Client: What is the starting design, and how does it sit on its target?

Consultant: It is an antibody Fv against a cold shock protein from Pseudomonadota.

Target: MFFLFGANDVALGTVKWFNPTKGYGFIAPDDGGNDVFVHISAVEKAGYTSLVEGAKVSYELVMNRSGKQAAENLRLG

Starting design: VH: EVQLVESGGGLVQPGGSLRLSCAASGFLSSDYAIHWVRQAPGKGLEWVASIDLLLGDTYYADSVKGRFTISADTSKNTAYLQMNSLRAEDTAVYYCARIELYPIDDKVDEYWGQGTLVTVSS VL: DIQMTQSPSSLSASVGDRVTITCRASQSIKNNLAWYQQKPGKAPKLLIYSASKLQSGVPSRFSGSRSGTDFTLTISSLQPEDFATYYCQQNLNLIHTFGEGTKVEIK

Predicted structure:
């Protein structure tokens, strides 16, 4: 087992869909929880232009300033 | 530079209605939320309602749920607060705030208007 | 649902004093807390977000910290422009709650 700061915040999932024109999409968590919202800003910060349906992704759940959850710190593979 | 200007406040009788507007001088895009926050005379701040401009989700304080409706028209760079069934305890200065939800950098883009007074009195 | 208990309700201090204001959340809100400054007749101004992150343009004499459900705003050396009312606000969930405010007055 690997212990680092933020390890409990890192989650794994599969891209359910992503629409770069609308600027958002959803990730299906591997643990079976509710789908996770991902904004295009997080995709661009990670160095990608889009996400492909079915891609495996690791992410962190964060709260935006209105208290809504979003995926951040994405890494594909 | 972004400026927010609230309008539509005034004197109204209990049970009456008012519509507040929050006009942004800059672009009001889907990356933002709009919050309405009120402050009764001599009292603290109370959150009233919010709208997420990307998904259109709306949220209300229990004190106003069922009576107030928040909305936005991004083509006019304006958000609204429709206030129905007004009560004396709704008397306050009403502020709007525009808050960037998904910033790319570490800065928080947040702007507030100067407020508009609503007085609910017989 | 989430209550924010802010203390003190008012305090008097001199220029140069260290000032500490606290908020306690009724349940865990993690780091989802902001601090605002408000002067009479003006809109609130964001000082601190995410419990400890300083907003752009805010002087470094302002700082925020968290211990569990207890949150602290500190002004390390009070300046004349810092006499104002301060509010905490939780933003964990979709229902936002402000503390009742702390008025900081000149001694």
């Amino acid at each position: 087992m690997f212990f680092l700061f933020g390890a409990n915040d890192v989650a794994l999932g599969t891209v359910k869909w992503f629409n770069p024109t609308k600027g958002y999409g959803f990730i299906a968590p591997d643990d079976g929880g509710n789908d996770v919202f991902v904004h295009i800003s997080a995709v661009e910060k990670a160095g990608y232009t889009s996400l492909v349906e079915g891609a495996k992704v690791s992410y962190e759940l964060v709260m935006n300033r209105s208290g809504k959850q979003a995926a951040e710190n994405l890494r594909l593979g | 530079e972004v400026q927010l200007v609230e309008s539509g406040g005034g004197l109204v009788q209990p049970g009456g209605s008012l519509r507040l507007s929050c006009a942004a001088s800059g672009f009001l895009s889907s990356d933002y939320a709009i919050h309405w926050v009120r402050q009764a005379p001599g009292k603290g701040l109370e959150w009233v309602a919010s709208i997420d401009l990307l998904l259109g989700d709306t949220y209300y304080a229990d004190s106003v749920k069922g009576r107030f409706t928040i909305s936005a028209d991004t083509s006019k760079n304006t958000a609204y607060l429709q206030m129905n069934s007004l009560r004396a305890e709704d008397t306050a200065v009403y502020y709007c705030a525009r808050i960037e939800l998904y910033p790319i950098d570490d800065k928080v883009d947040e702007y507030w208007g100067q407020g508009t007074l609503v007085t609910v009195s017989s | 649902d989430i209550q924010m208990t802010q203390s003190p309700s008012s305090l008097s201090a001199s220029v140069g004093d260290r000032v500490t204001i606290t908020c306690r959340a009724s349940q865990s809100i993690k780091n989802n807390l902001a601090w605002y400054q408000q002067k009479p007749g003006k809109a609130p101004k964001l000082l601190i977000y995410s419990a400890s992150k300083l907003q752009s343009g805010v002087p470094s004499r302002f700082s925020g910290s968290r211990s569990g459900t207890d949150f602290t705003l500190t002004i390390s050396s009070l300046q004349p422009e810092d006499f104002a009312t301060y509010y905490c606000q939780q933003n964990l969930n979709l229902i936002h709650t402000f503390g009742e405010g702390t008025k900081v007055e000149i001694k």

The structures, and every gain, loss or tie in binding, are computational estimates rather than measurements. Numbering is sequential along each chain. Binder residues are marked VH or VL; the rest are the target's.

VH L54 and L55 in CDR-H2 rest on the aromatic strand residues Y24 and F37. In CDR-H3, VH Y102 lies against F37, H39 and N64. The target's R65–S66 loop reaches between the chains, with R65 forming a salt bridge to VH E110 and a hydrogen bond to VL Y36. Nearby, K68 pairs with VH D52 and D57.

Client: What happens with VH D57W and Y59D plus VL N91L and H96L?

Consultant: VH D57 pairs with K68, which VH Y59 grazes. In CDR-L3, VL N91 hydrogen-bonds to the R65 backbone and VL H96 rests on S66. Predicted affinity decreases, and no reliable pose emerges. Losing polar partners for this loop may be the cost. The starting design remains the baseline.

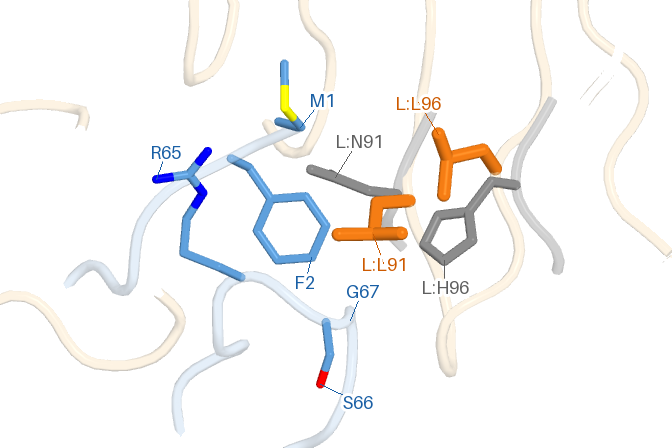
VL N91L and H96L near target R65, S66 and G67, with old side chains gray, new ones orange and target residues blue. Here and below, any dashes link polar atoms that lie close in one sampled model; the discussion ignores those that don't recur across predictions.

Client: How about VH D31S, Y59P and Y102F with VL L94Q?

Consultant: VH D31 hydrogen-bonds to H39, VH Y102 does so to S41 and N64, and VH Y59 and VL L94 touch K68. Predicted binding is unchanged, so the baseline stays. VH S31 and P59 make no lasting contact, and VH F102 keeps the ring packing without the hydrogen bonds. VL Q94 and N93 gain backbone hydrogen bonds to G67, perhaps compensating.

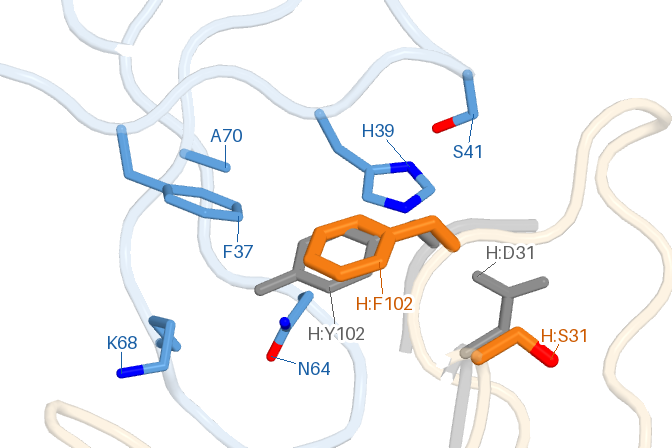
VH Y102F and D31S with target F37, H39, S41 and N64.

Client: And VH A33E, D105S and V108D with VL L94G?

Consultant: VH A33 in CDR-H1 grazes S66, VH V108 grazes R65, VH D105 has no steady partner, and VL L94 leans on K68. Predicted affinity increases, making this the new baseline. VH E33 hydrogen-bonds to S66 and pairs with K68, which VH D57 releases. VH S105 and D108 make no stable contact, and VL G94 only skims the loop. An acid serving both a hydroxyl and a lysine is a plausible reason, though no replacement is tested alone.

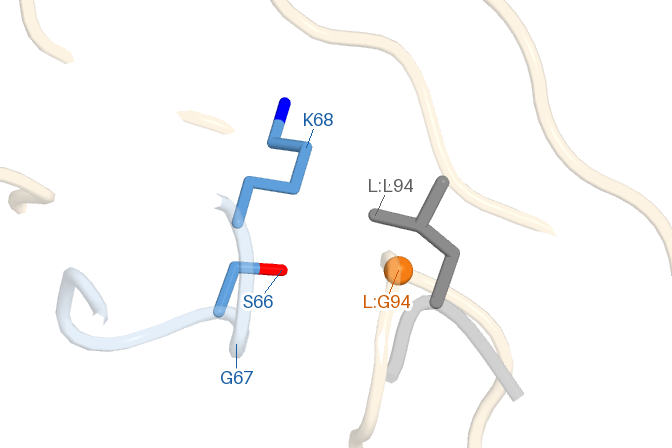
VL L94G beside target S66, G67 and K68.

Client: What does VH E100R do by itself?

Consultant: This CDR-H3 glutamate has only a glancing contact with R65. Predicted binding is greatly improved, and the replacement joins the baseline. The arginine is just as peripheral, but VH I99 now meets R65, and VH L101 and I104 meet N64, while VL N32 leaves M63 and VL Y49 loses a hydrogen bond to R65. The effect seems indirect, possibly a better seating of CDR-H3.

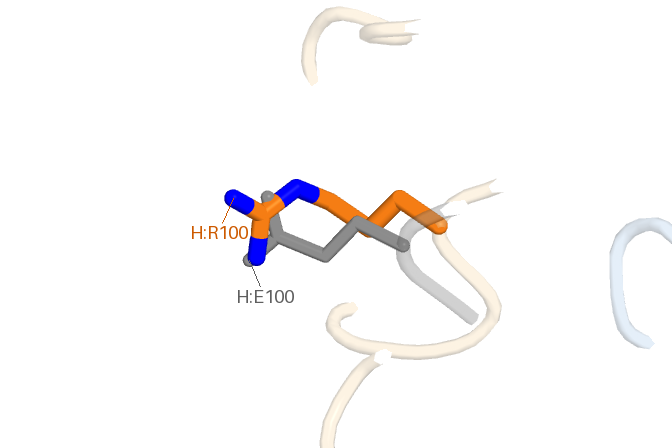
VH E100R, with no target residue close enough to be drawn.

Client: What about VH D31Q, L55Y and I99E with VL Y49R?

Consultant: VH D31 now just brushes H39, VH L55 covers Y24 and F37, and VH I99 and framework residue VL Y49 flank R65. Predicted affinity decreases sharply, with no dependable pose. Disturbing the aromatic patch and the surroundings of R65 together may be too much. The baseline holds.

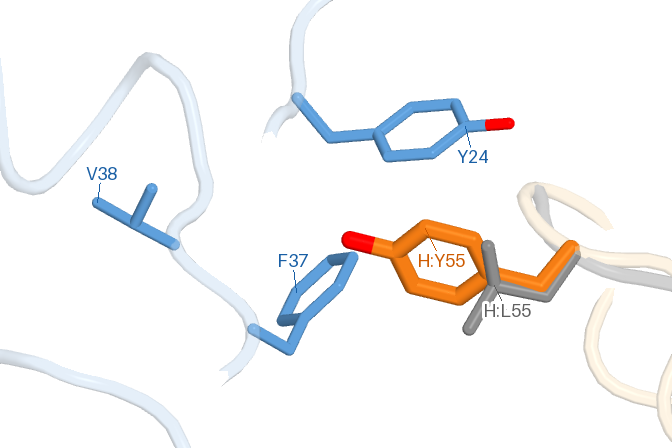
VH L55Y, laid onto the baseline pose, with target Y24, F37 and V38.

Client: Suppose we take VH L55H and P103A with VL N93H and G94Y?

Consultant: VH L55 sits on the aromatic pair and VH P103 on S41, while VL N93 and G94 bond backbone to backbone with G67 and S66. Predicted binding is much reduced. The complex is too uncertain to read contacts from, but exchanging proline and glycine could alter both CDR3 loops.

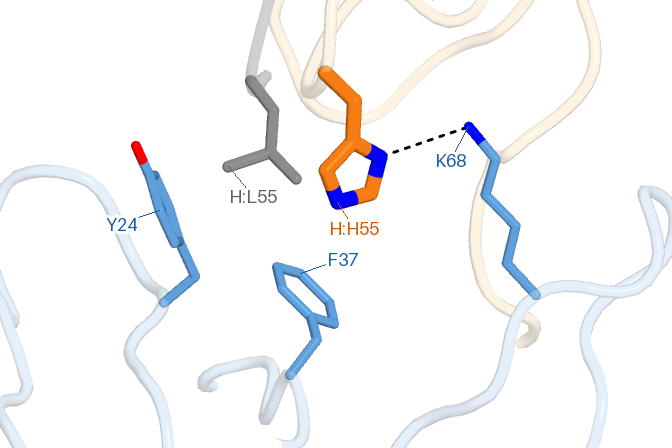
VH L55H with target Y24, F37 and K68.

Client: And VH L55W alone?

Consultant: The leucine spans Y24 and F37. Replacing it brings a large decrease in predicted affinity. Tryptophan keeps only F37, the pose shifts, and the links from VH E33 to K68 and VL Y36 to R65 disappear. A compact aliphatic side chain probably fits here better than a ring.

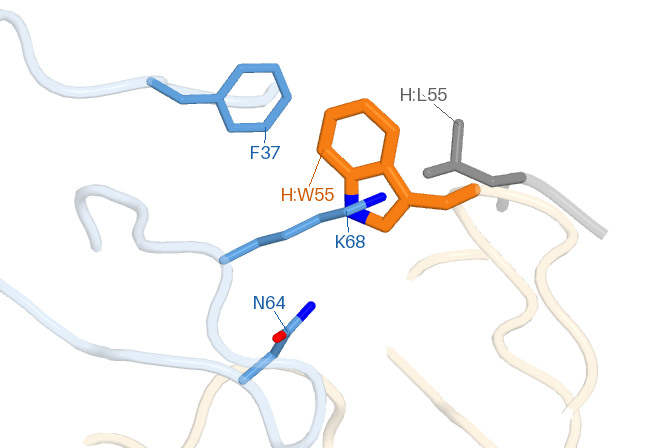
VH L55W, with the old binder laid onto the new pose, near target F37, N64 and K68.

Client: How does VH I99W fare?

Consultant: The isoleucine, at the base of CDR-H3, lies against R65. Predicted binding is strongly reduced. Tryptophan merely brushes S66, while VL Y49 loses R65 and VH L101 loses N64. The space beside the arginine is probably too tight for it.

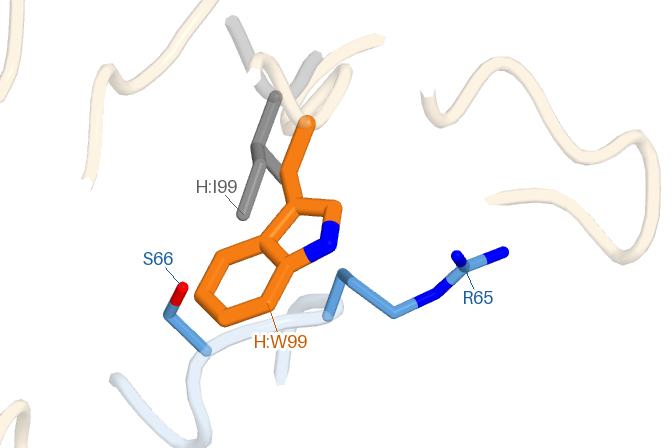
VH I99W beside target R65 and S66.

Client: What of VH Y59E, Y102H and E110D with VL Y49E?

Consultant: VH Y59 rests against K68, VH Y102 touches F37 and H39 and hydrogen-bonds to N64, and VH E110 and VL Y49 meet R65. Predicted affinity decreases steeply. VH D110 and VL E49 both pair with R65, but VH E59 finds no partner, VH H102 lacks the N64 bond, and VH D52 releases K68. Extra charge pairing apparently cannot replace the lost fit.

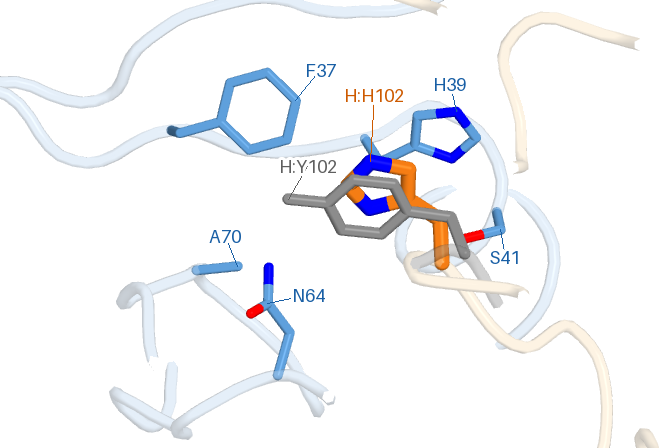
VH Y102H with target F37, H39 and N64.

Client: And VH E33A, S105D and D108P with VL H96R?

Consultant: VH E33 holds S66 and K68, and in this baseline VH D108 pairs with R65. VH S105 is free, and VL H96 grazes S66. Predicted binding is heavily reduced. VL R96 hydrogen-bonds to the R65 backbone, but VH A33 only skims S66, and VH D105 and P108 engage nothing. Removing acids and adding a positive charge beside a basic loop likely contributes.

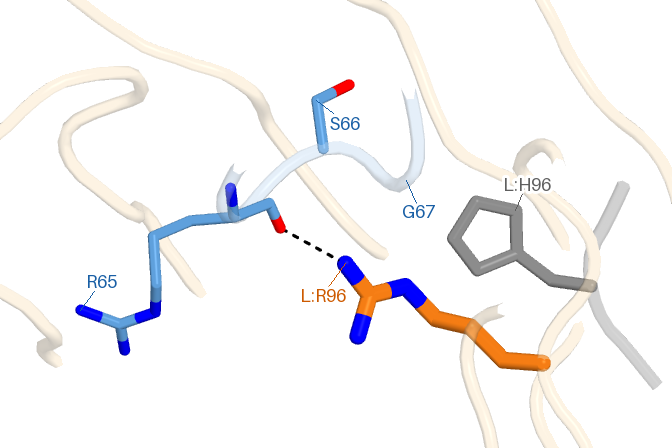
VL H96R with target R65, S66 and G67.

Client: What does VL G94T give?

Consultant: The glycine's backbone hydrogen-bonds to that of S66. Predicted affinity decreases, so glycine stays. Threonine loses that bond and only grazes K68. Its branched side chain may hinder the backbone's close approach.

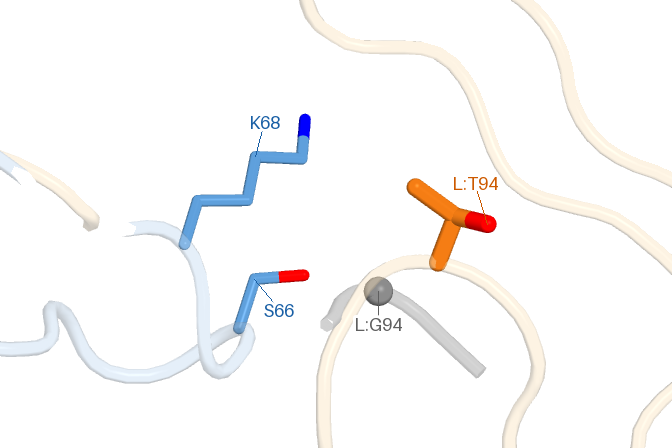
VL G94T near target S66 and K68.

Client: How about VH D52G, L55F and L101D with VL Y49R?

Consultant: VH D52 pairs with K68, VH L55 covers the aromatics, VH L101 touches N64 and S66, and VL Y49 lies along R65. Predicted binding is far weaker. VH F55 keeps both aromatics, and VH D101 bonds to N64 and K68, but VH G52 loses its salt bridge and VL R49 hardly reaches R65. Like-charge repulsion and the cost of burying an aspartate may outweigh the new bonds.

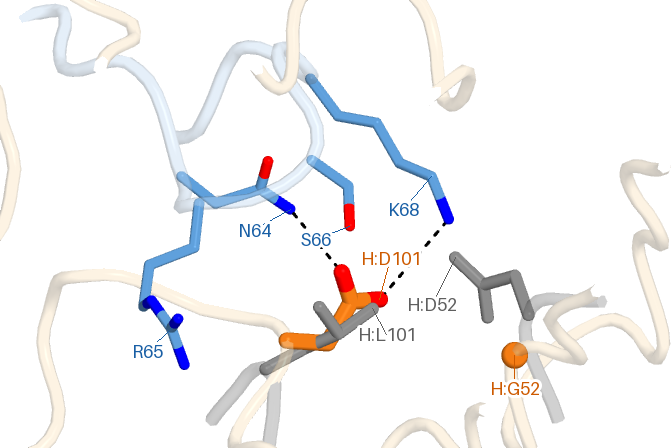
VH L101D and D52G with target N64, R65, S66 and K68.

Client: And VH D31S and I99V with VL N32L and N93D?

Consultant: VH D31 brushes H39, VH I99 touches R65, VL N32 skims M63, N64 and G67, and VL N93 bonds to the G67 backbone. The predicted decrease in affinity is large. The VH replacements keep similar contacts, and VL L32 settles against M63 and G67. However, VL D93 loses the G67 bond, and VL Y36 and N91 lose theirs to R65, suggesting a loosened hold on the loop.

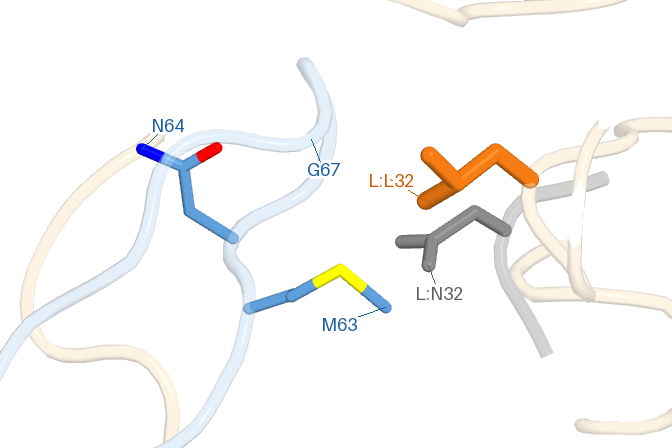
VL N32L with target M63, N64 and G67.

Client: What about VL K30L?

Consultant: This CDR-L1 lysine makes slight contact with M63. Predicted binding is essentially unchanged, and the baseline stays. Leucine nestles against the methionine, a sensible nonpolar match, but perhaps too near the edge to matter.

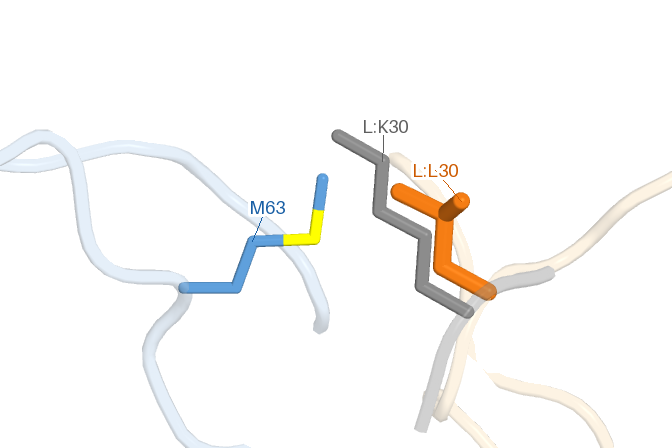
VL K30L beside target M63.

Client: What does VH L54P do?

Consultant: This leucine also lies across Y24 and F37. Predicted affinity decreases substantially. Proline keeps Y24 and gains a backbone hydrogen bond to it, but loses F37, while CDR-H3 gives up packing against N64 and R65. Leucine's reach across both rings seems to help position the binder.

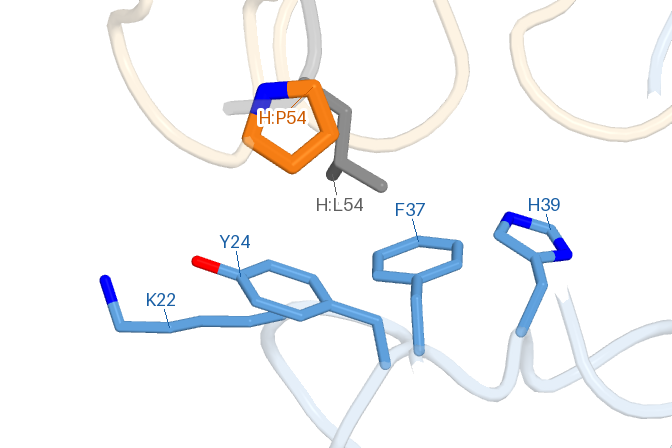
VH L54P with target K22, Y24, F37 and H39.

Client: And VL N32Q?

Consultant: The asparagine lightly touches M63, N64 and G67. Predicted affinity holds level, and the replacement is not kept. The longer glutamine presses against M63 and G67 and hydrogen-bonds to the N64 backbone. These added contacts do not explain the tie.

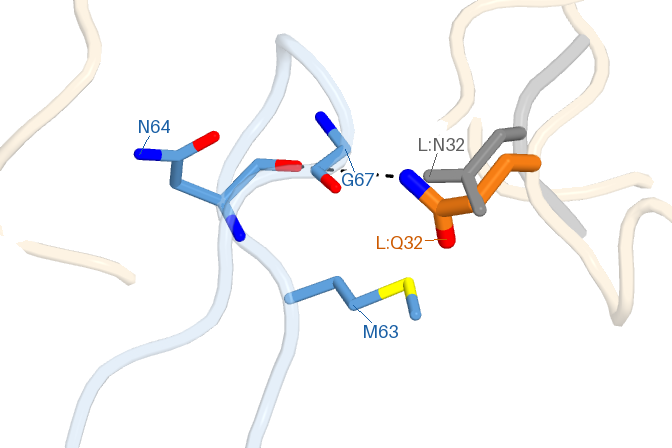
VL N32Q with target M63, N64 and G67.

Client: What happens with VH I99D?

Consultant: The isoleucine offers R65 a nonpolar surface. Predicted binding is severely reduced, and no trustworthy pose remains. An acid beside arginine sounds attractive, but VH D108 and E110 already supply that charge. This position probably needs a snug hydrophobic side chain.

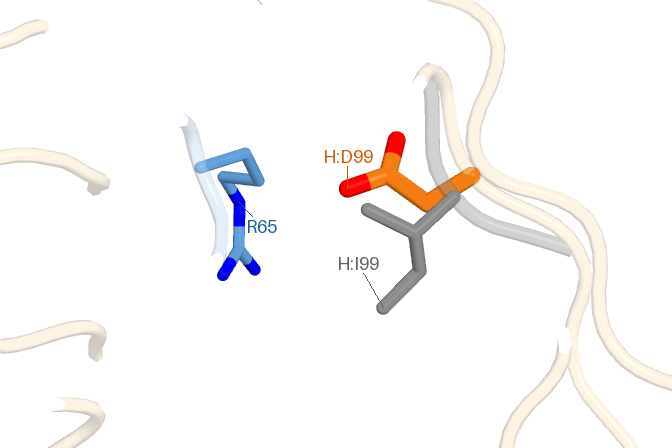
VH I99D, laid onto the baseline pose, beside target R65.

Client: And VH H35P, L54S and I99V with VH E110R?

Consultant: VH H35 grazes S66, VH L54 covers the aromatics, and VH I99 and E110 hold R65. Predicted affinity decreases markedly, leaving the pose unresolved. Serine removes nonpolar surface, proline may distort a strand, and arginine would repel R65; their shares cannot be separated.

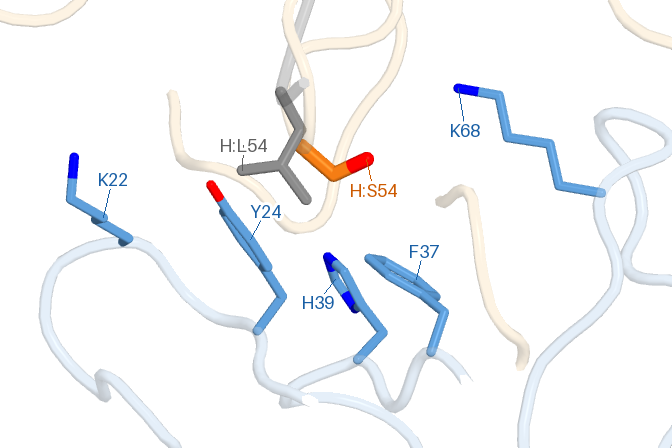
VH L54S with target K22, Y24, F37, H39 and K68.

Client: Which design comes out best overall?

Consultant: The baseline carrying VH A33E, E100R, D105S and V108D with VL L94G. Its predicted binding is greatly improved over the start, and its interface is modelled with confidence.

Final design: VH: EVQLVESGGGLVQPGGSLRLSCAASGFLSSDYEIHWVRQAPGKGLEWVASIDLLLGDTYYADSVKGRFTISADTSKNTAYLQMNSLRAEDTAVYYCARIRLYPISDKDDEYWGQGTLVTVSS VL: DIQMTQSPSSLSASVGDRVTITCRASQSIKNNLAWYQQKPGKAPKLLIYSASKLQSGVPSRFSGSRSGTDFTLTISSLQPEDFATYYCQQNLNGIHTFGEGTKVEIK

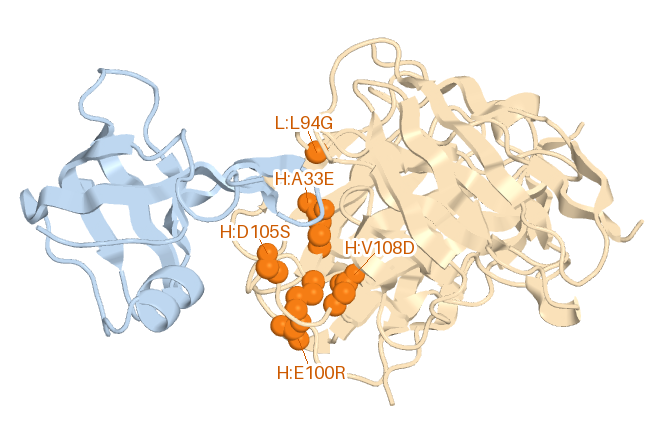
The whole final complex, with the target pale blue, the binder pale orange and side chains that differ from the start as orange spheres.

Client: So what does this target want from a binder?

Consultant: The predictions favor leucines at VH 54 and 55 over Y24 and F37, with the ring of VH Y102 against F37 and H39. Around the basic loop, they favor acids at VH 33 and 52 for K68 and at VH 108 and 110 for R65, with VH I99 and VL Y49 flanking that arginine and VL Y36 hydrogen-bonding to it. Glycine at VL 94 suits close backbone pairing with the loop. Arginine at VH 100 is strongly favored, apparently by helping VH L101 and I104 settle against N64.

They argue against bulk or charge at VH 99, tryptophan at VH 55, proline at VH 54 and threonine at VL 94. Extra contacts near M63 bring no predicted gain, and new salt bridges do not appear to repay disrupted packing.